# Side-chain variation in an antibody Fv against a molybdenum-binding protein

The target is the N-terminal domain of a molybdenum-binding protein from Coriobacteriia.

Target sequence: MSELANLKPTIRLSIMNPDSESGSLFGRGIANLCLGVRETGSLNASAKGMGMAYSKAWRIVKDTEAALGIQLLDRDGAHGSTLTEAGDKLLDAYVAIDKKLQEDAEKEFARILG

Starting Fv, with VH and VL each numbered sequentially: VH: QVQLQESGPGLVKPSETLSLTCTVSGFIDGYSFYHWVRQAPGKGLEWLGVILNLTFAFYNTPFTSRLTISVDTSKNQFSLKLSSVTAADTAVYYCARTDSRSNTHWGQGTLVTVSS VL: EIVLTQSPDFQSVTPKEKVTITCRASQSVGRYLHWYQQKPDQSPKLLIKHASTLISGIPSRFSGSGSGTDFTLTINSLEAEDAATYYCQQSEDFRTTFGQGTKLEIK

Predicted complex (target, then binder):
């Protein structure tokens, strides 16, 4: 038991379109990009907050949008971005589900090993 | 609601390193922004830095060479280290969390005095 | 660095009056400006996010307006409990900044 005491389960949630040919998913990376856009109104600022080149951030967004069949971002002026209604709802769902799953995983891990 | 609490020594000698920890009552998650802010006696709020995505830190420019912010997810804590302190670093230090909905909650603050 | 300049620095006001506090940004922050209240010996409390969105639990006498560089916090019928220092904060960049503060006292 003591050798397992420092262990903690982690969860990696992804949301996918099952009909997609692409391997791109709505996972933690795209969720964090969207959160930065929600906070700052800028995908460029969001990318900086993740240590990511702006061109890479746009690639991830576009690949995810194509894979899901859902537009996540709208342009807001020359350099700004905002979440679409669908993007906003999907982001909220992702964060809520991921937090719940992480909480439940930690409880079950403790219970099973208890 | 998520609660934040600062902890650490209230007195630090000049030239030493000020070290503070913020304990978060829920989880430290990768969807929130974790800040340190300070307020010198009788003065306004001064943002020190933020850590986001658990690993990427941004610091206020005057502090770039002296300030480190880090996270320990296993303890649900994030920390501040400010090196080479002087009396000018005497302040109340706050930790704060901006959640995924852009709501910000603050710790109670802890006074740190830099004195011989 | 985006500098936020508040006006006035200090205001002494009578209860039930309308109070207006302004915040001017050195460059556009869109609507990514927030307002905080700090009472003596307390932590700051978020009142308004994104220029005009009132935080849950904050009285409706508080409102915010503006975009770009010019922003206003309004208290539409001041109550004694509103005596505090008010700060604006911008989040257009993760290197956020605060205004210098406006101290509001009751006559």
């Amino acid at each position: 038991m003591s050798e397992l005491a420092n262990l903690k389960p982690t969860i990696r949630l992804s949301i996918m379109n099952p009909d997609s040919e692409s391997g791109s998913l709505f996972g933690r990376g795209i969720a964090n990009l969207c959160l930065g856009v929600r906070e700052t109104g800028s995908l460029n600022a969001s990318a900086k907050g993740m240590g990511m080149a702006y061109s890479k951030a746009w690639r991830i967004v576009k690949d995810t949008e194509a894979a899901l069949g859902i537009q996540l971002l709208d342009r807001d002026g020359a350099h700004g971005s905002t979440l679409t209604e669908a993007g906003d709802k999907l982001l909220d769902a992702y964060v809520a589900i991921d937090k719940k799953l992480q909480e439940d995983a930690e409880k079950e891990f403790a219970r099973i090993l208890g | 609601q998520v609660q934040l609490q600062e902890s650490g020594p209230g007195l630090v000698k000049p030239s030493e390193t000020l070290s503070l920890t913020c304990t978060v009552s829920g989880f430290i998650d990768g969807y929130s922004f974790y800040h340190w802010v300070r307020q010198a006696p009788g003065k306004g709020l001064e943002w020190l830095g933020v850590i986001l995505n658990l690993t990427f830190a941004f610091y206020n420019t005057p502090f770039t060479s002296r300030l480190t912010i880090s996270v320990d997810t296993s303890k649900n804590q994030f920390s501040l280290k400010l090196s080479s302190v002087t009396a000018a670093d005497t302040a109340v230090y706050y930790c704060a969390r901006t959640d995924s909905r852009s709501n910000t909650h603050w710790g109670q603050g802890t006074l740190v005095t830099v004195s011989s | 660095e985006i500098v936020l300049t508040q006006s006035p620095d200090f205001q002494s006001v009578t209860p039930k009056e309308k109070v207006t506090i302004t915040c001017r940004a050195s460059q556009s922050v869109g609507r990514y400006l927030h307002w905080y209240q700090q009472k003596p010996d307390q932590s700051p409390k978020l009142l308004i996010k994104h220029a005009s969105t009132l935080i849950s639990g904050i009285p409706s006498r508080f409102s915010g307006s503006g975009s770009g560089t010019d922003f206003t916090l309004t208290i539409n019928s001041l109550e004694a409990e509103d005596a505090a220092t008010y700060y604006c904060q911008q989040s257009e960049d993760f290197r956020t900044t605060f205004g210098q503060g406006t101290k509001l006292e009751i006559k």

All structures and outcomes described here are computed predictions, not measurements.

## Polar positions in the VH and VL loops

The first step mutates VH arginine 101 to asparagine in CDR-H3, where the arginine forms a salt bridge with target Asp92. With this mutation, the target is predicted to find the Fv an essentially unchanged partner. The asparagine only grazes target Arg38 and Asp92, which suggests that the salt bridge contributes little. The starting sequence remains the working design.

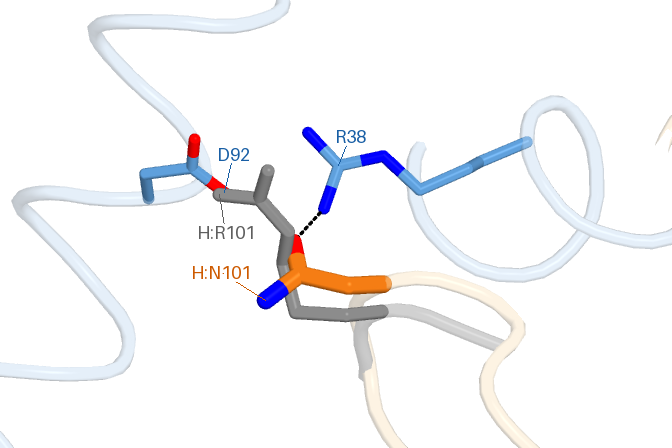
VH arginine 101 to asparagine near target Arg38 and Asp92, with the old side chain gray, the new one orange and target residues blue. In every panel, a dashed line is a polar contact in that particular model; a bond that most other predictions lack is treated as absent in the text.

Step 2 changes VH asparagine 53 to tyrosine in CDR-H2, replacing a side chain that hydrogen bonds to target Asn32. The modelled grip on the target tightens. The tyrosine bonds to the backbone of Asn32 and rests against both that residue and target Met50, so it probably adds buried surface while retaining a polar anchor. The mutation enters the working design.

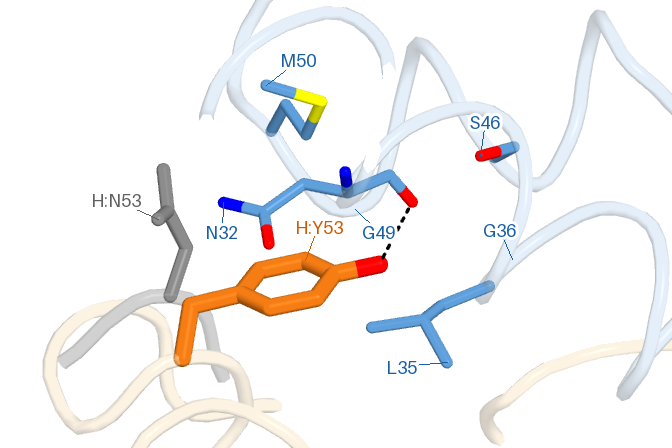
VH asparagine 53 to tyrosine among target residues including Asn32, Leu35 and Met50.

Step 3 changes VL glutamate 92 to arginine in CDR-L3, where the glutamate makes only glancing contact with target Thr40 and Ala45. Predicted affinity goes up, and the mutation is kept. The arginine hydrogen bonds to the backbone of target Thr40, Gly41 and His79. Backbone carbonyls suit a guanidinium group better than a carboxylate, so the gain may reflect the new bonds, the removal of the acid, or both.

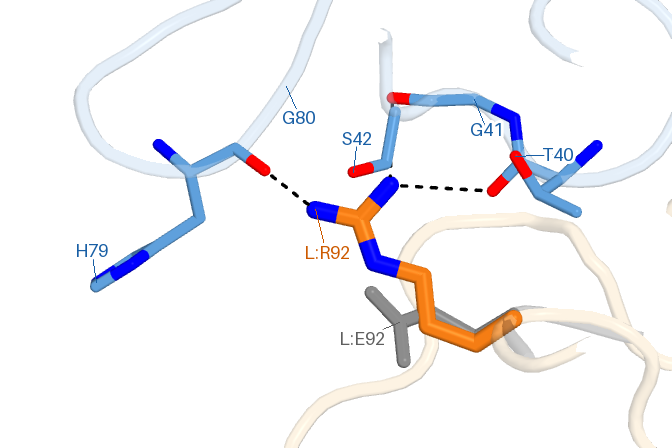
VL glutamate 92 to arginine near target Thr40, Gly41 and His79.

Step 4 mutates VH aspartate 29 to threonine in CDR-H1, where the aspartate forms a salt bridge with target Lys99. According to the structural model, binding is largely unaffected. The threonine has no persistent contact with the target, so this ion pair also appears dispensable. The working design retains aspartate.

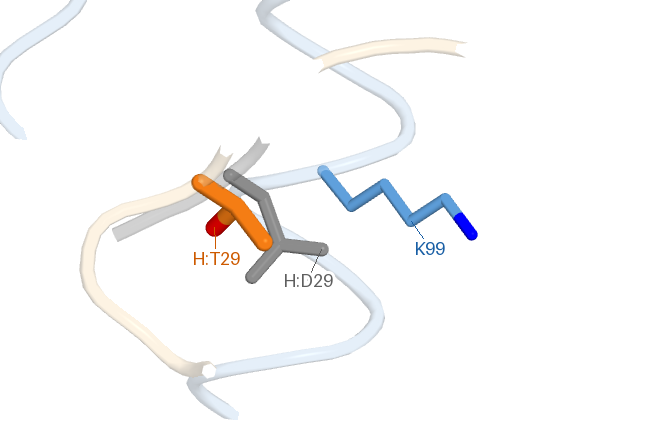
VH aspartate 29 to threonine beside target Lys99.

## CDR-H2 at target Gly49

Step 5 changes VH leucine 52 to aspartate, at a position that lies against target Gly49. Carrying this mutation, the Fv is expected to bind more weakly than the working design. The aspartate scarcely reaches Gly49, and contacts shift elsewhere, with VL Arg92 losing its bond to the target Thr40 backbone. A likely cause is the cost of partly burying a charge against a glycine that offers no countercharge. Leucine stays.

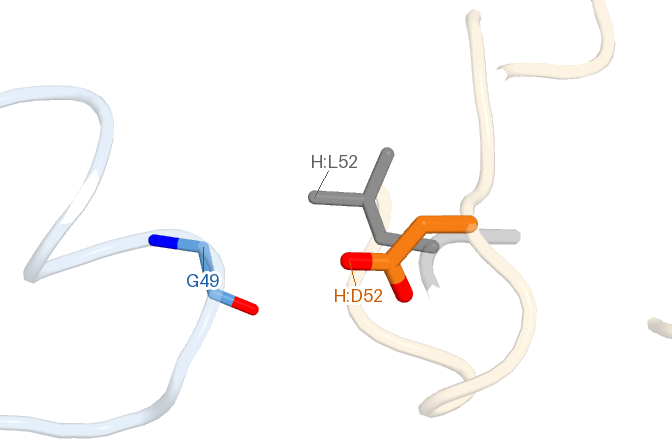
VH leucine 52 to aspartate beside target Gly49.

Step 6 alters the same contact with target Gly49 by changing VH leucine 52 to valine. The target is predicted to find this variant neither a tighter nor a looser partner. Valine preserves the packing, while neighbouring VH Tyr53 gains hydrogen bonds to target Ser46 and the Gly36 backbone. Together with the aspartate result, this suggests that nonpolar character matters more here than exact size. Valine is not carried forward.

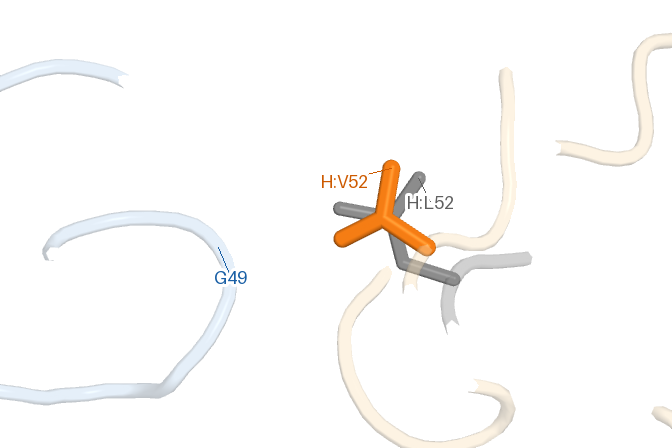
VH leucine 52 to valine beside target Gly49.

## CDR-H1 and the third loop of each chain

Step 7 combines VH tyrosine 31 to phenylalanine with VL arginine 92 to tyrosine. VH Tyr31 sits among target Arg28, Leu35, Tyr94, Val95, Asp98 and Lys99 and hydrogen bonds to Asp98, while VL Arg92 bonds to the target backbone. The computed grip neither tightens nor loosens appreciably, and neither mutation is kept.

VH Phe31 preserves most of the packing without the hydrogen bond, and VL Tyr92 merely brushes target Thr40 and Ala45. Because the backbone bonds disappear at no evident cost, the gain in step 3 may owe more to removing glutamate, although the paired mutations could mask each other.

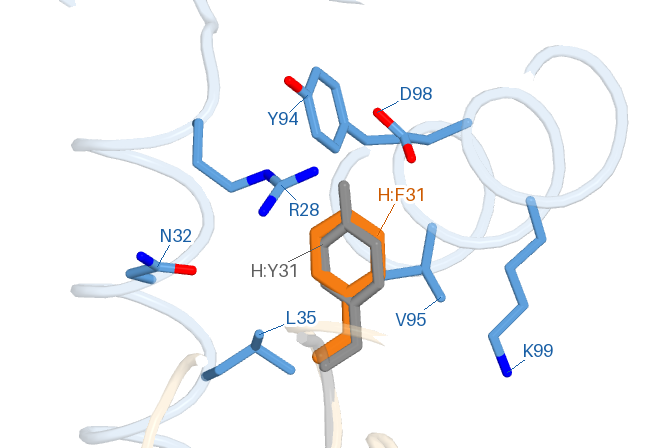
VH tyrosine 31 to phenylalanine among target Arg28, Leu35, Tyr94, Val95 and Asp98.

Step 8 changes VH phenylalanine 27 to tyrosine in CDR-H1, where the ring leans on target Glu103. Predicted affinity stays about the same. The tyrosine makes only marginal contact with target Lys99 and Glu103, and its hydroxyl finds no bonding partner on the target, as might be expected of a peripheral position. Phenylalanine is retained.

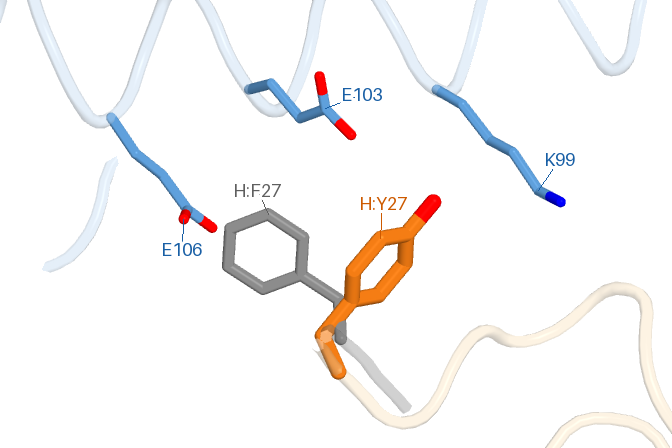
VH phenylalanine 27 to tyrosine near target Lys99, Glu103 and Glu106.

Step 9 mutates VH arginine 101 to lysine. In the current model, the arginine forms salt bridges with target Asp88 and Asp92 but also lies against the like-charged target Arg38. The mutation leaves modelled binding much as it was. Lysine keeps only the Asp92 bridge, perhaps shedding attraction and repulsion together. Since asparagine is also tolerated, the position seems permissive, and arginine remains.

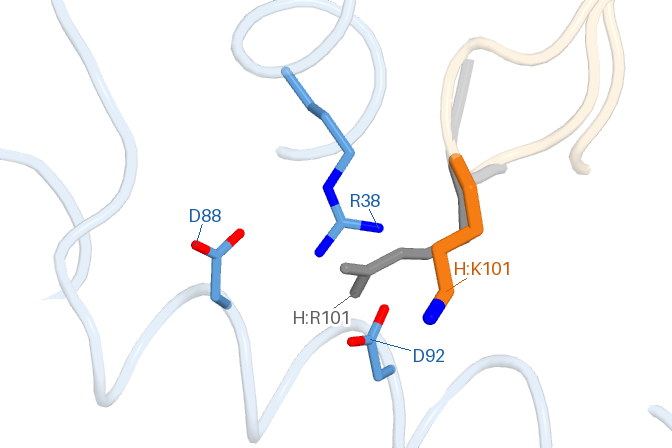
VH arginine 101 to lysine near target Arg38, Asp88 and Asp92.

## The target surface from Arg38 to Met50

Step 10 changes VH phenylalanine 56 to asparagine in CDR-H2, where the ring contacts target Met50. Carrying asparagine, the Fv is predicted to be a stronger binder than the working design. The amide hydrogen bonds to the backbone of target Gly49, suggesting that this accessible stretch of main chain is better served by a small polar group than by an aromatic ring. The mutation is adopted.

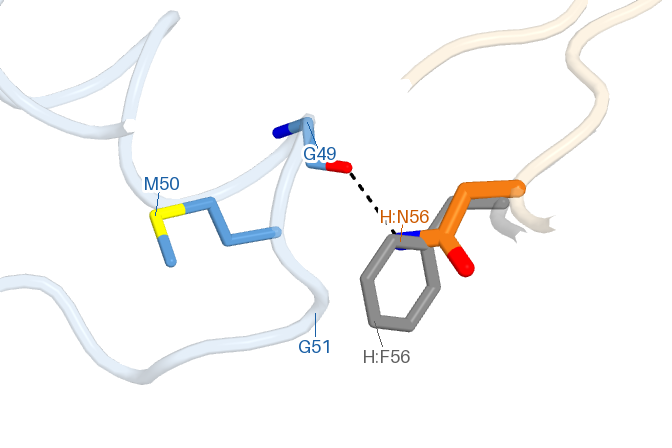
VH phenylalanine 56 to asparagine beside target Gly49, Met50 and Gly51.

Step 11 pairs VH threonine 98 to arginine in CDR-H3 with VL tyrosine 32 to alanine in CDR-L1. The threonine hardly reaches target Glu39, whereas the tyrosine covers Glu39, Thr40 and Gly41. With both mutations in place, the target is expected to find the Fv a tighter partner, and both join the working design.

VH Arg98 lies along target Glu39 and forms a salt bridge with it, while VL Ala32 touches only Thr40. In addition, VL His50 gains hydrogen bonds to the backbone of target Arg38 and Glu39, and VL Ser91 bonds to the Glu39 side chain. The arginine plausibly supplies a countercharge while the alanine lets its neighbours approach, but their contributions cannot be separated.

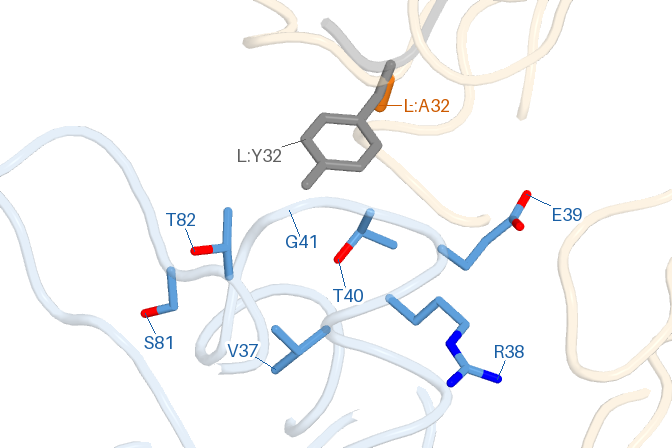
VL tyrosine 32 to alanine near target Arg38, Glu39, Thr40 and Gly41.

## CDR-H1 and the surroundings of target Glu39

Step 12 combines VH tyrosine 31 to proline with VH arginine 98 to tyrosine. VH Tyr31 now hydrogen bonds to target Arg28 and Asp98 in addition to its broad packing, and VH Arg98 pairs with target Glu39. The predicted grip loosens, and both mutations are set aside.

The proline contacts only target Val95, the new tyrosine scarcely meets Glu39, and VH Asp29 loses its bridge to target Lys99. Lost charge pairing, lost packing and a loop constrained by proline are all possible causes, and this step does not distinguish among them.

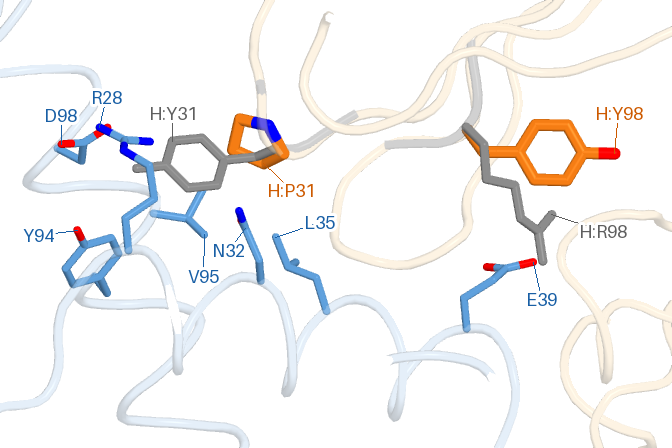
VH tyrosine 31 to proline and VH arginine 98 to tyrosine, with target residues including Arg28, Glu39, Val95 and Asp98.

Step 13 changes VH tyrosine 31 to glutamine alone, starting from the same packing and the same bonds to target Arg28 and Asp98. Predicted affinity holds roughly level, and tyrosine stays. Glutamine touches only target Leu35 and Val95, and the VH Asp29 salt bridge is again lost, although VH Ser100 gains contact with Val95. The contacts do not readily explain this tolerance. It does suggest that the decline in step 12 arises from proline itself or from replacing VH Arg98, more than from losing the ring.

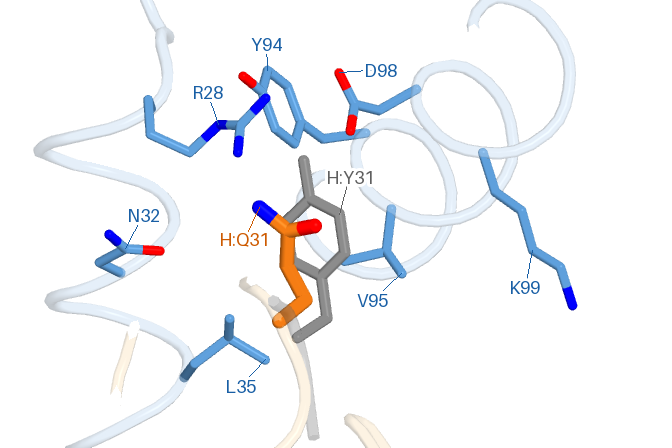
VH tyrosine 31 to glutamine among target Arg28, Leu35, Val95 and Asp98.

Step 14 mutates VH glycine 30 to alanine, at a CDR-H1 position with no lasting target contact. According to the model, binding is essentially unaffected. The alanine also stays clear of the target, so the loop appears to accommodate a methyl group without benefiting from it. The working design keeps glycine.

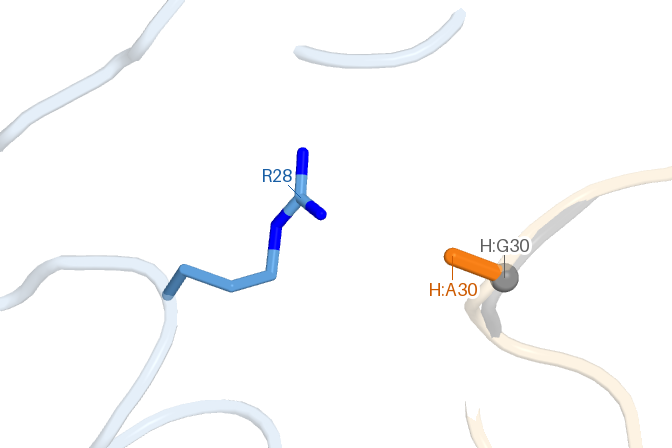
VH glycine 30 to alanine, shown with target Arg28.

Step 15 changes VH phenylalanine 33 to histidine in CDR-H1, where the phenyl ring rests on target Glu39. Carrying histidine, the Fv is expected to bind much like the working design. The smaller ring only skims Glu39, and VH Tyr53 loses its bond to the target Asn32 backbone. Neither contact seems decisive, and the mutation is not retained.

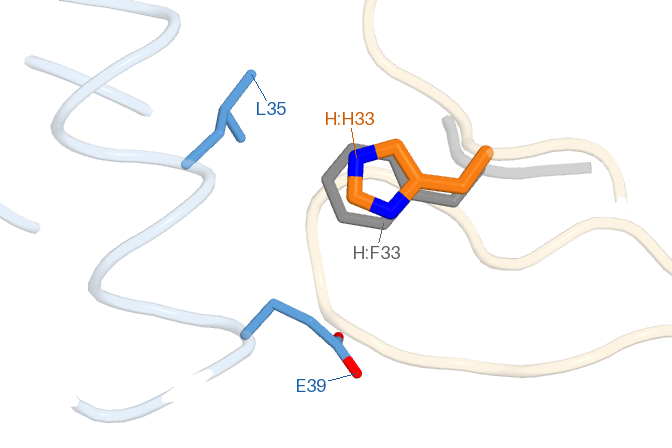
VH phenylalanine 33 to histidine near target Leu35 and Glu39.

Step 16 mutates VH serine 102 to isoleucine in CDR-H3, where the hydroxyl hydrogen bonds to target Glu39. The target is predicted to find this variant a comparable partner. Isoleucine lies against target Arg38 and Glu39, while VL His50 loses its bond to the Glu39 backbone. Added packing may offset the lost polar contacts. Serine remains in place.

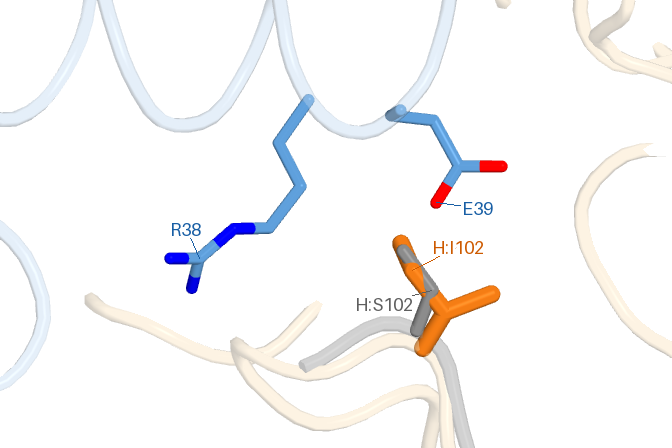
VH serine 102 to isoleucine beside target Arg38 and Glu39.

Step 17 combines VH phenylalanine 27 to tyrosine with VL alanine 32 to arginine. The phenylalanine now only brushes target Gln102 and Glu106, and the alanine contacts target Thr40. The modelled grip neither tightens nor loosens noticeably, so neither mutation is adopted.

VH Tyr27 settles against target Glu103, while VL Arg32 covers target Glu39 to Gly41 and bonds to the backbone of Val37 and Arg38. However, VL His50 loses its own backbone bonds, and VH Tyr31 loses its bond to target Arg28. The variant probably exchanges contacts of similar value.

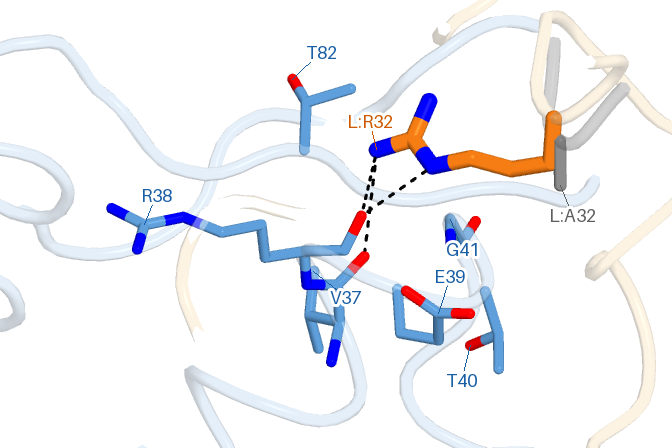
VL alanine 32 to arginine along target Val37, Arg38, Glu39, Thr40 and Gly41.

## The interface as a whole

The best design is the one reached in step 11, and its predicted binding is far better than that of the start. It carries VH asparagine 53 to tyrosine, VH phenylalanine 56 to asparagine, VH threonine 98 to arginine, VL tyrosine 32 to alanine and VL glutamate 92 to arginine. Its interface is modelled with confidence.

Final sequence: VH: QVQLQESGPGLVKPSETLSLTCTVSGFIDGYSFYHWVRQAPGKGLEWLGVILYLTNAFYNTPFTSRLTISVDTSKNQFSLKLSSVTAADTAVYYCARRDSRSNTHWGQGTLVTVSS VL: EIVLTQSPDFQSVTPKEKVTITCRASQSVGRALHWYQQKPDQSPKLLIKHASTLISGIPSRFSGSGSGTDFTLTINSLEAEDAATYYCQQSRDFRTTFGQGTKLEIK

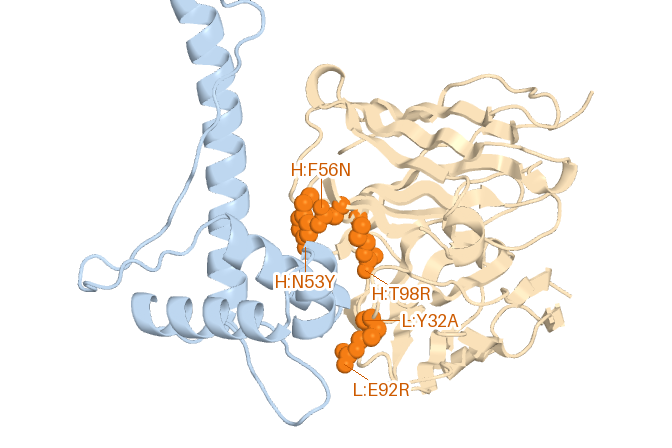
The final complex, with the target pale blue, the Fv pale orange and side chains that differ from the start as orange spheres.

The predictions favor a binder that engages the target from Asn32 to Met50, particularly its backbone. In CDR-H2, this means tyrosine at VH 53 against target Asn32 and Met50, a nonpolar residue at VH 52 over Gly49, and a small hydrogen-bonding residue at VH 56. Around target Glu39, they favor arginine at VH 98 introduced together with alanine at VL 32, supported by VL His50 and Ser91, although VL 32 need not be small. At VL 92, arginine is preferred to glutamate, and tyrosine is tolerated in the pairing tested.

VH Tyr31 makes broad contact but can give way to glutamine, and the substitutions tried at VH 27, 29, 30, 33, 101 and 102 make little predicted difference. The predictions argue against an acidic side chain at VH 52 or VL 92, and against combining proline at VH 31 with tyrosine at VH 98.